The target is a manganese transport regulator from an unclassified Paenibacillus. Its site is a largely helical surface where hydrophobic side chains lie beside an aspartate and short loops with exposed backbone. The binder is a 66-residue minibinder. All structures and binding effects here are model predictions, and experiments might show something different.

Target sequence: MKLSPTMEDYLETVFLLSQEGAGARLSDIADKVGVTKASANRAVATLSSLRLVQKEHYKEIHLTPEGLAYANRIVHKHEVIKQFFMNVLLVDADIAEQDACMIEHVISSDSVRAMQQFVTNTPASNAPRSIRTNPNAD

Starting binder sequence: MSSSRESFSRSADRIVRILIGLAEGKASPEAIEEAEELLREASEEDDKAIEALYRILKRILERAKQ

The two are predicted to dock like this:
């Protein structure tokens, strides 16, 4: 299953706003994405129908295990792309961050893997990501 | 007119492959020509990610030619 880039942005936003035990609030998702609450609510309903998030009563939206796994893949792509642009192509950090945010939604895992072989100080560990928020995403 | 997300993914992957080639060893004449051809193929696309990749490719290509 592959989300649209827009839906991936929403899922990643839930990831970034979530903390251990706490979910994201709809108003915060809307503010972070830069949309109306109505648009954010429709996107959350779509993610819920795909079982990537779970709506709590009234106020909090949580990642399911599948949603968290998906979000971790997006964050991983972001980090690899950013590091490749900065360390291999010598692109300024601010530009690399902005461009990685856009590119992570359209680039294949094969291309990310190819970039990764050139990234200096690439982590050797392939340990599963924690179910918590990504400490490096903030 | 390009309209499919699969088309954009293939374009992004192609640009990335060229960028890796330019980074690996120097701008061989073949890598430079492929990059220049790709930039000539660039069009007014609405996809911001592809535009970002073209911008980076152009910058790296200019560096490689100096």
């Amino acid at each position: 299953m592959k989300l649209s880039p827009t839906m991936e942005d929403y899922l990643e936003t839930v990831f970034l706003l979530s903390q251990e035990g706490a979910g994201a609030r709809l108003s915060d998702i809307a503010d972070k994405v830069g949309v109306t609450k109505a648009s954010a609510n429709r996107a959350v309903a779509t993610l819920s129908s795909l079982r990537l998030v779970q709506k709590e009563h009234y106020k909090e939206i949580h990642l399911t295990p599948e949603g968290l796994a998906y979000a971790n893949r997006i964050v991983h792509k972001h980090e690899v792309i950013k590091q490749f642009f900065m360390n291999v192509l010598l692109v300024d950090a601010d530009i690399a961050e902005q461009d990685a945010c856009m590119i992570e939604h359209v680039i294949s895992s094969d291309s990310v893997r190819a970039m990764q072989q050139f990234v200096t100080n690439t982590p050797a560990s392939n340990a599963p990501r924690s179910i918590r928020t990504n400490p490096n995403a903030d | 007119m390009s309209s499919s997300r699969e088309s954009f993914s293939r374009s992004a992957d192609r640009i990335v492959r060229i960028l890796i080639g330019l980074a690996e060893g120097k701008a061989s004449p073949e890598a430079i020509e492929e990059a220049e051809e790709l930039l000539r193929e660039a069009s007014e696309e609405d996809d911001k990610a592809i535009e970002a990749l073209y911008r980076i490719l152009k910058r790296i290509l200019e560096r490689a030619k100096q």

The binder meets the site mainly through helices 1 and 3. Each step makes one or more substitutions in the template, meaning the best design so far, and is compared with it.

Step 1 makes R5F, K48V, R59K and I60L, and predicted affinity is compromised. Binder F5 and V48 settle against target P5 and M102, which the old side chains only graze. L60 keeps the contact with target L89, while K59 loses the arginine's faint touch on target V91 and I95. These small shifts do not explain the decline, and the template stays.

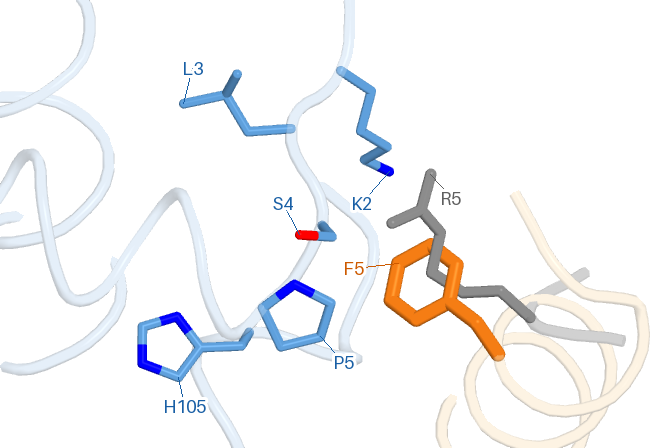
R5F near target K2, P5 and H105, with the old side chain gray, the new one orange and target residues blue, as in the other close-ups. Each close-up shows one of several predicted models, with close polar atoms joined by dashes; the text counts only contacts that most of the models share.

Step 2 introduces R59Y and R63F, and modelled binding is far worse. In the template, binder R63 hydrogen-bonds to the backbone of target L89, which a phenylalanine side chain cannot do. The variant has no reliable bound structure, so that loss is only a possible cause.

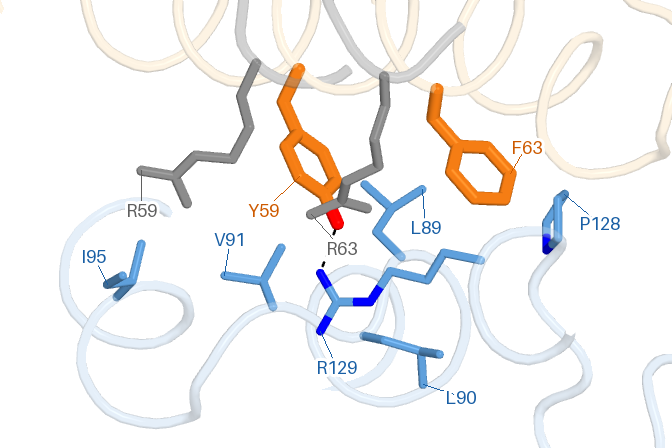
R63F and R59Y near target L89, L90, V91 and I95.

With V16I in step 3, the predicted complex appears about as stable as the template's. Binder V16 rests on target I107, S111 and M115, whereas the isoleucine meets only M115. The extra carbon brings no evident benefit, so valine stays.

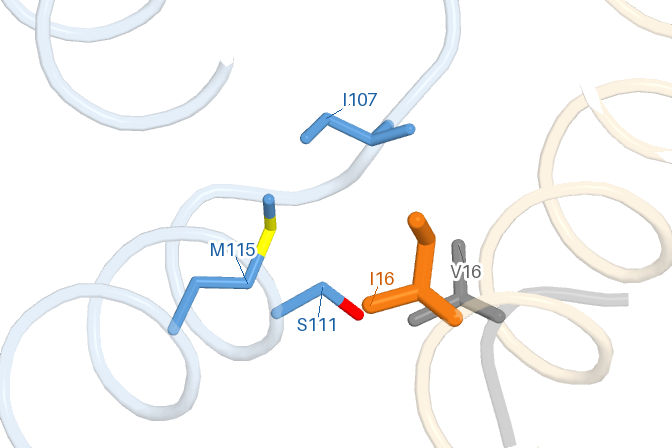
V16I beside target I107, S111 and M115.

Step 4 pairs R55V with R63L, and computed binding strength seems far lower than the template's. Binder R55 forms a salt bridge with target D99, and R63 bonds to the target backbone. Aliphatic side chains can supply neither interaction, which may be why no dependable binding arrangement emerges.

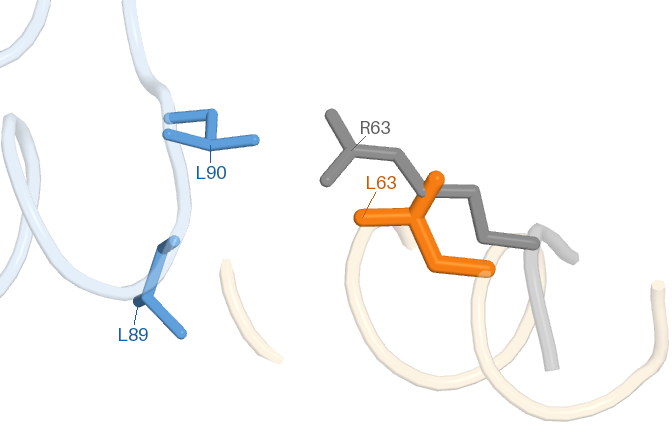
R63L beside target L89 and L90.

For E24L and I60K in step 5, predicted affinity is reduced. Binder E24 lies against target F118 and I60 against target L89, but the variant's placement is uncertain. A charged lysine facing a leucine is a plausible liability, although the loop substitution could also contribute.

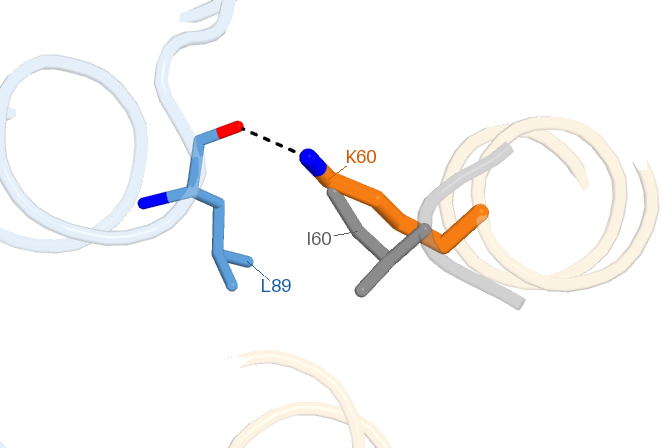
I60K beside target L89.

Under R5V, A12L, D13Q and V16D in step 6, binding is predicted to be much worse. The model cannot place this variant with confidence. Binder D13 hydrogen-bonds to target S108 and S111, and the longer glutamine may overshoot them. V16D also brings a charge toward target I107 and M115, where shedding water would be costly.

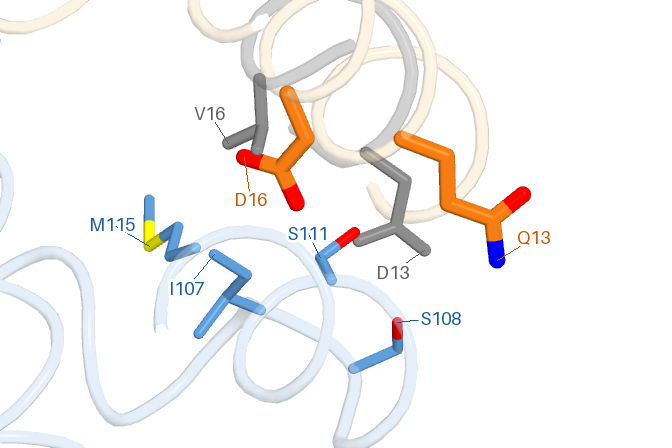
V16D and D13Q near target I107, S108, S111 and M115, with the variant laid onto the earlier design's pose.

Carrying S9I, D13Y, A52K and R55Y, the step 7 complex appears far less stable in the model. These substitutions affect the bond from binder S9 to the backbone of target V106, the bonds from D13 to the target serines, and the contacts of A52 and R55 with target D99. Without a trustworthy structure, the loss cannot be traced to any one.

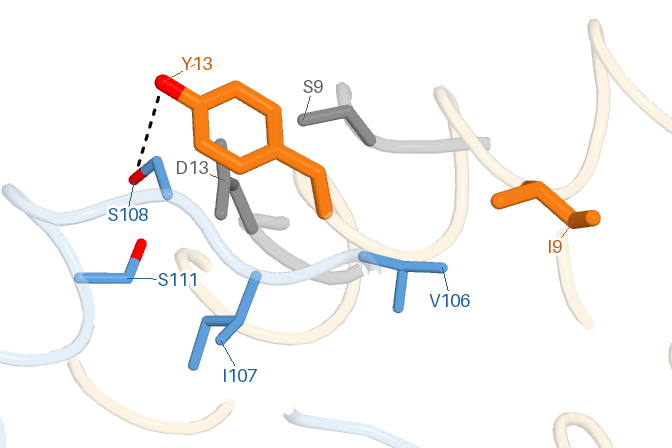
D13Y and S9I near target V106, I107, S108 and S111.

Step 8 combines R5Q and D13H, and expected binding strength falls far below the template's, with no well-defined complex. Binder R5 only brushes the target, so suspicion falls on position 13. Histidine can form hydrogen bonds, but its ring may not fit the geometry that aspartate finds at target S108 and S111.

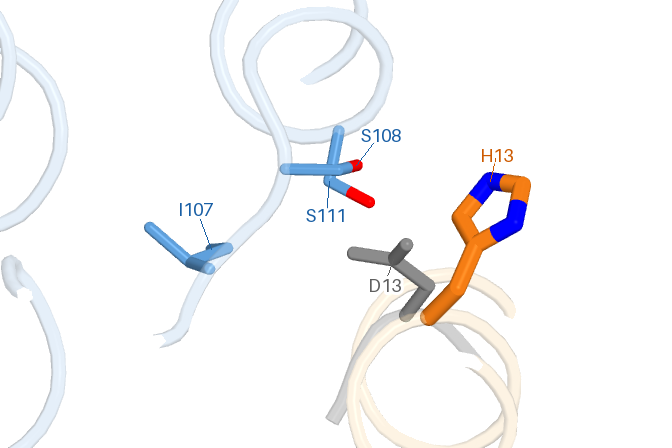
D13H beside target I107, S108 and S111.

Step 9 makes I56A alone, and predicted affinity is improved. Binder I56 touches target F85 and D99, and alanine retains only F85. Elsewhere, binder I20 gains contact with target M115, R59 with target V91, and R63 with target L90. Removing bulk seems to let the binder seat more closely, showing how a smaller residue can help its neighbors. This variant becomes the template.

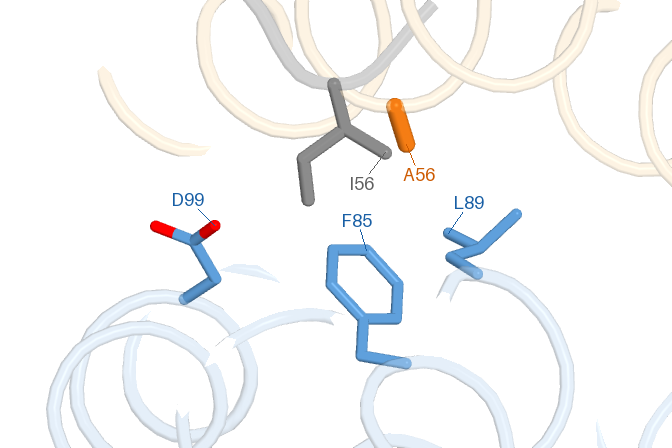
I56A among target F85, L89 and D99.

Under A12R, A49V, A56K and R59K in step 10, modelled binding is far worse, and the binder's position is unresolved. In the template, binder A12 sits against target V106, A49 against target M102, I103 and V106, and A56 against target F85. Enlarging all three may crowd the interface. Lysine may also fail to reproduce the bonds that binder R59 now makes to the backbone of target L89 and L90.

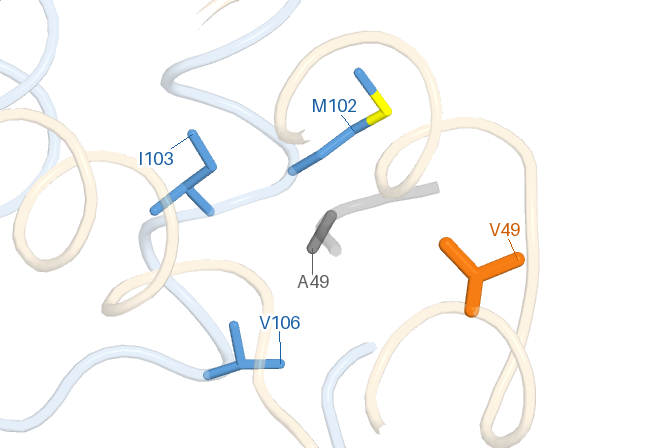
A49V near target M102, I103 and V106, with the variant laid onto the earlier design's pose.

With A23W, E24M, L53Y and R63W in step 11, the computed complex appears much less stable. Binder A23 and E24 lie on target F118, L53 lies on target I103, and R63 now bonds to the backbone of target V88. Three large rings may be more than these contacts can accommodate, though there is no credible structure to check.

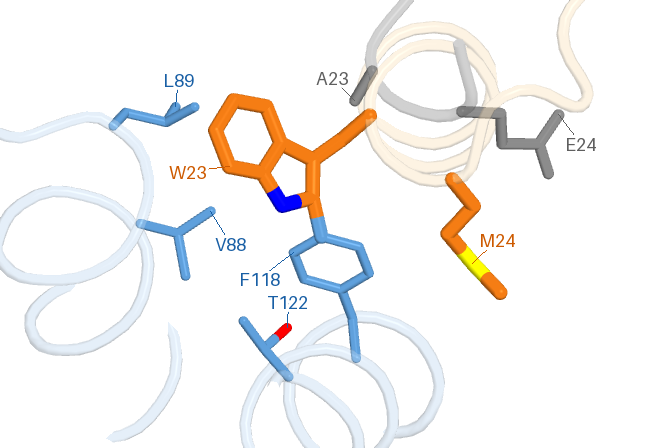
A23W and E24M near target V88, L89, F118 and T122.

For S9M and A12N in step 12, predicted binding strength seems level with the template's. The two positions trade roles. Binder M9 gives up the serine's hydrogen bond to the backbone of target V106 and lies along target residues 106 to 108, while N12 takes over bonding to that backbone. Binder F8 also gains contact with V106. The exchange may explain the even result, and the template is kept.

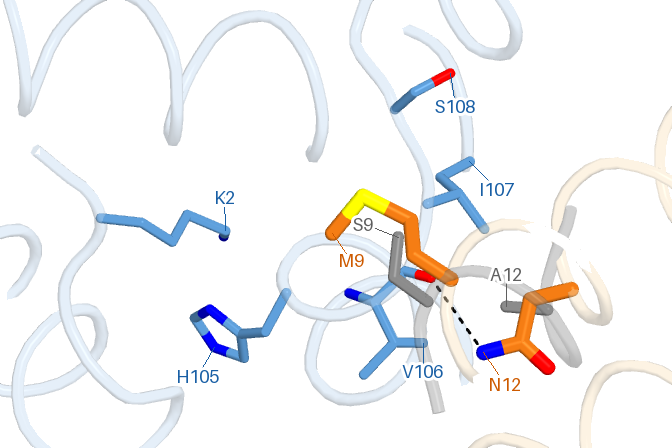
S9M and A12N near target H105, V106, I107 and S108.

Step 13 brings R5F, D13N, I20L and K48P, and predicted affinity is improved. Binder F5 reaches target K2 as well as P5. N13, about the size of aspartate, preserves the bonds to target S108 and S111 and adds contact with target I107. L20 adds target F84 to its contacts with A114, M115 and F118. Meanwhile, binder P48 only skims target M102, V16 leaves target I107, and R63 leaves target L90.

No single substitution can take the credit, and R5F also appears in the less favorable step 1 variant. All four pass into the new template.

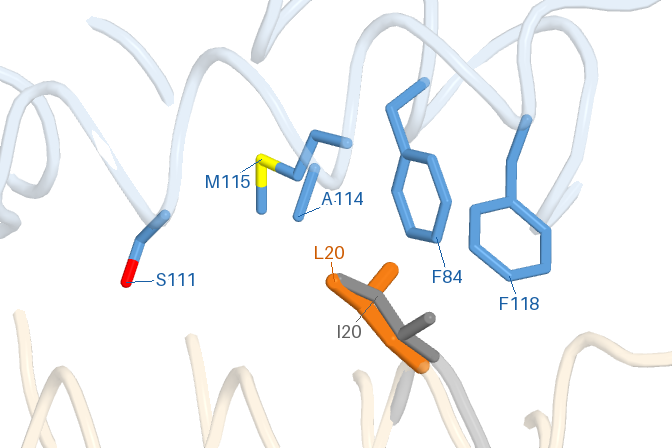
I20L among target F84, S111, A114, M115 and F118.

Under F5H, S9D, L19K and I60M in step 14, expected binding is far worse, with no reliable placement. Binder L19 rests on target F84, so lysine brings a charge to an aromatic surface. Aspartate at binder position 9 cannot normally donate a side-chain hydrogen bond to target V106, and unlike methionine it offers little hydrophobic contact in return. Either could contribute.

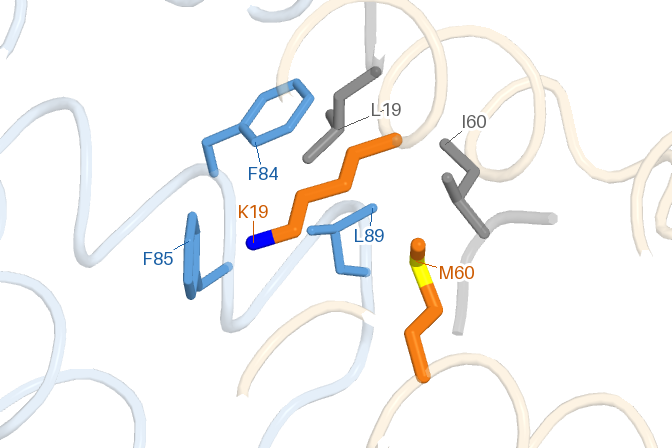
L19K and I60M near target F84, F85 and L89.

Carrying L20F, L53F, R55E and R63Y, the step 15 complex is predicted to be far less stable. R55E turns the salt bridge with target D99 into a likely repulsion, and R63Y removes the arginine that bonds to the backbone of target V88. The phenylalanines may also overfill spaces that suit leucine. The structure is too uncertain to separate these effects.

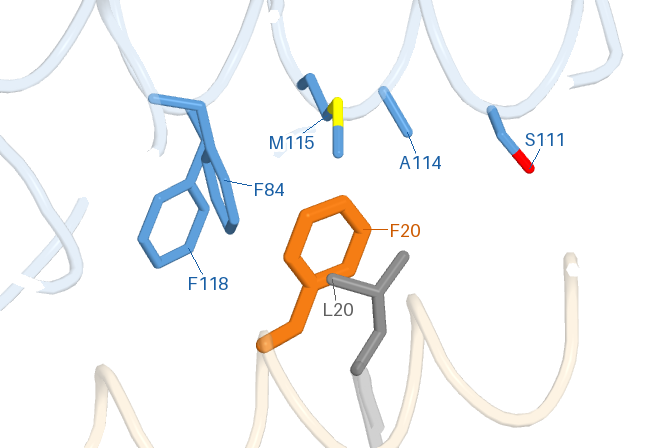
L20F among target F84, S111, A114, M115 and F118.

With N13W, E24M, P48K and R63M in step 16, modelled binding strength seems much lower, and no convincing complex forms. Tryptophan is unlikely to match the compact bonding of binder N13 to target S108 and S111, and methionine cannot replace the hydrogen bond from R63. Polar contacts on both binder helices are thus at risk together.

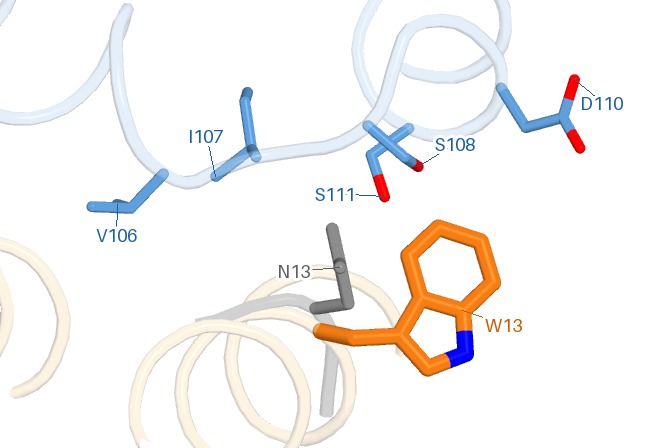
N13W near target I107, S108, D110 and S111, with the variant laid onto the earlier design's pose.

Step 17 makes N13Q and A56G, and predicted affinity is severely compromised. Glutamine keeps the amide of binder N13 but holds it one carbon farther out, perhaps out of register with the target serines. Glycine removes the methyl group that meets target F85 and tends to loosen a helix. With the binder's placement in doubt, both explanations remain open.

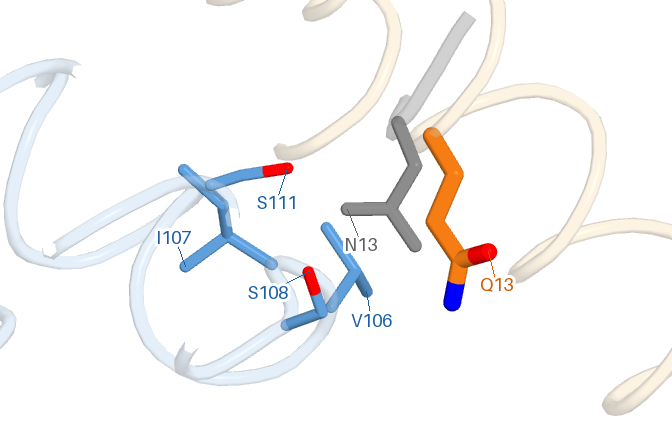
N13Q beside target V106, I107, S108 and S111.

Under F8I and G25D in step 18, computed binding is better. Binder I8 rests on target V106, where F8 has no lasting contact in the template. Loop position 25 makes no stable target contact before or after, and binder V16 loses touch with target S111 and M115. The new hydrophobic contact may help, but an indirect effect of the loop cannot be excluded. Both substitutions are carried forward.

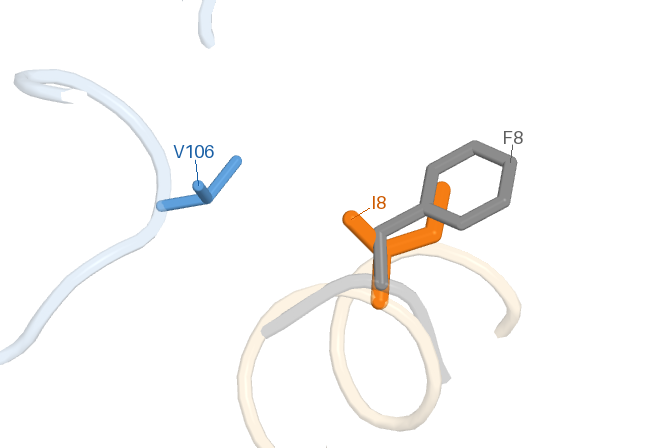
F8I beside target V106.

This variant is the best design overall, combining R5F, F8I, D13N, I20L, G25D, K48P and I56A. It is predicted to bind far better than the starting design, and its interface is modelled with confidence.

Final binder sequence: MSSSFESISRSANRIVRILLGLAEDKASPEAIEEAEELLREASEEDDPAIEALYRALKRILERAKQ

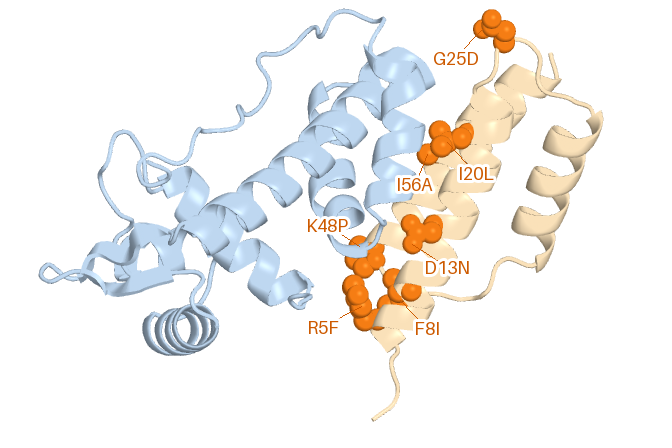
The whole final complex, with the target pale blue, the binder pale orange and side chains that differ from the start as orange spheres.

Against this target, the predictions favor a close hydrophobic fit held by a few polar contacts. On binder helix 1, F5, I8 and A12 gather around target V106, while L19, L20 and A23 cover the patch containing target F84 and F118. Position 13 appears to need a short polar side chain, asparagine or aspartate, for target S108 and S111. A hydrogen bond to the backbone of target V106 can come from serine at binder position 9, or from asparagine at 12 when paired with methionine at 9.

On binder helix 3, the favored pattern is alanine at 49 and 52 with leucine at 53 against target I103, and isoleucine at 60 against target L89. Alanine at 56, facing target F85, is the only gain isolated by a single substitution. Arginine suits position 55, opposite target D99, and positions 59 and 63, along the target stretch from V88 to V91.

The predictions discourage replacing those arginines, lengthening position 13, adding large rings at snug contacts and placing charges against the hydrophobic patches. Because these warnings come from combined substitutions, they are inferences from recurring patterns rather than established effects of single residues.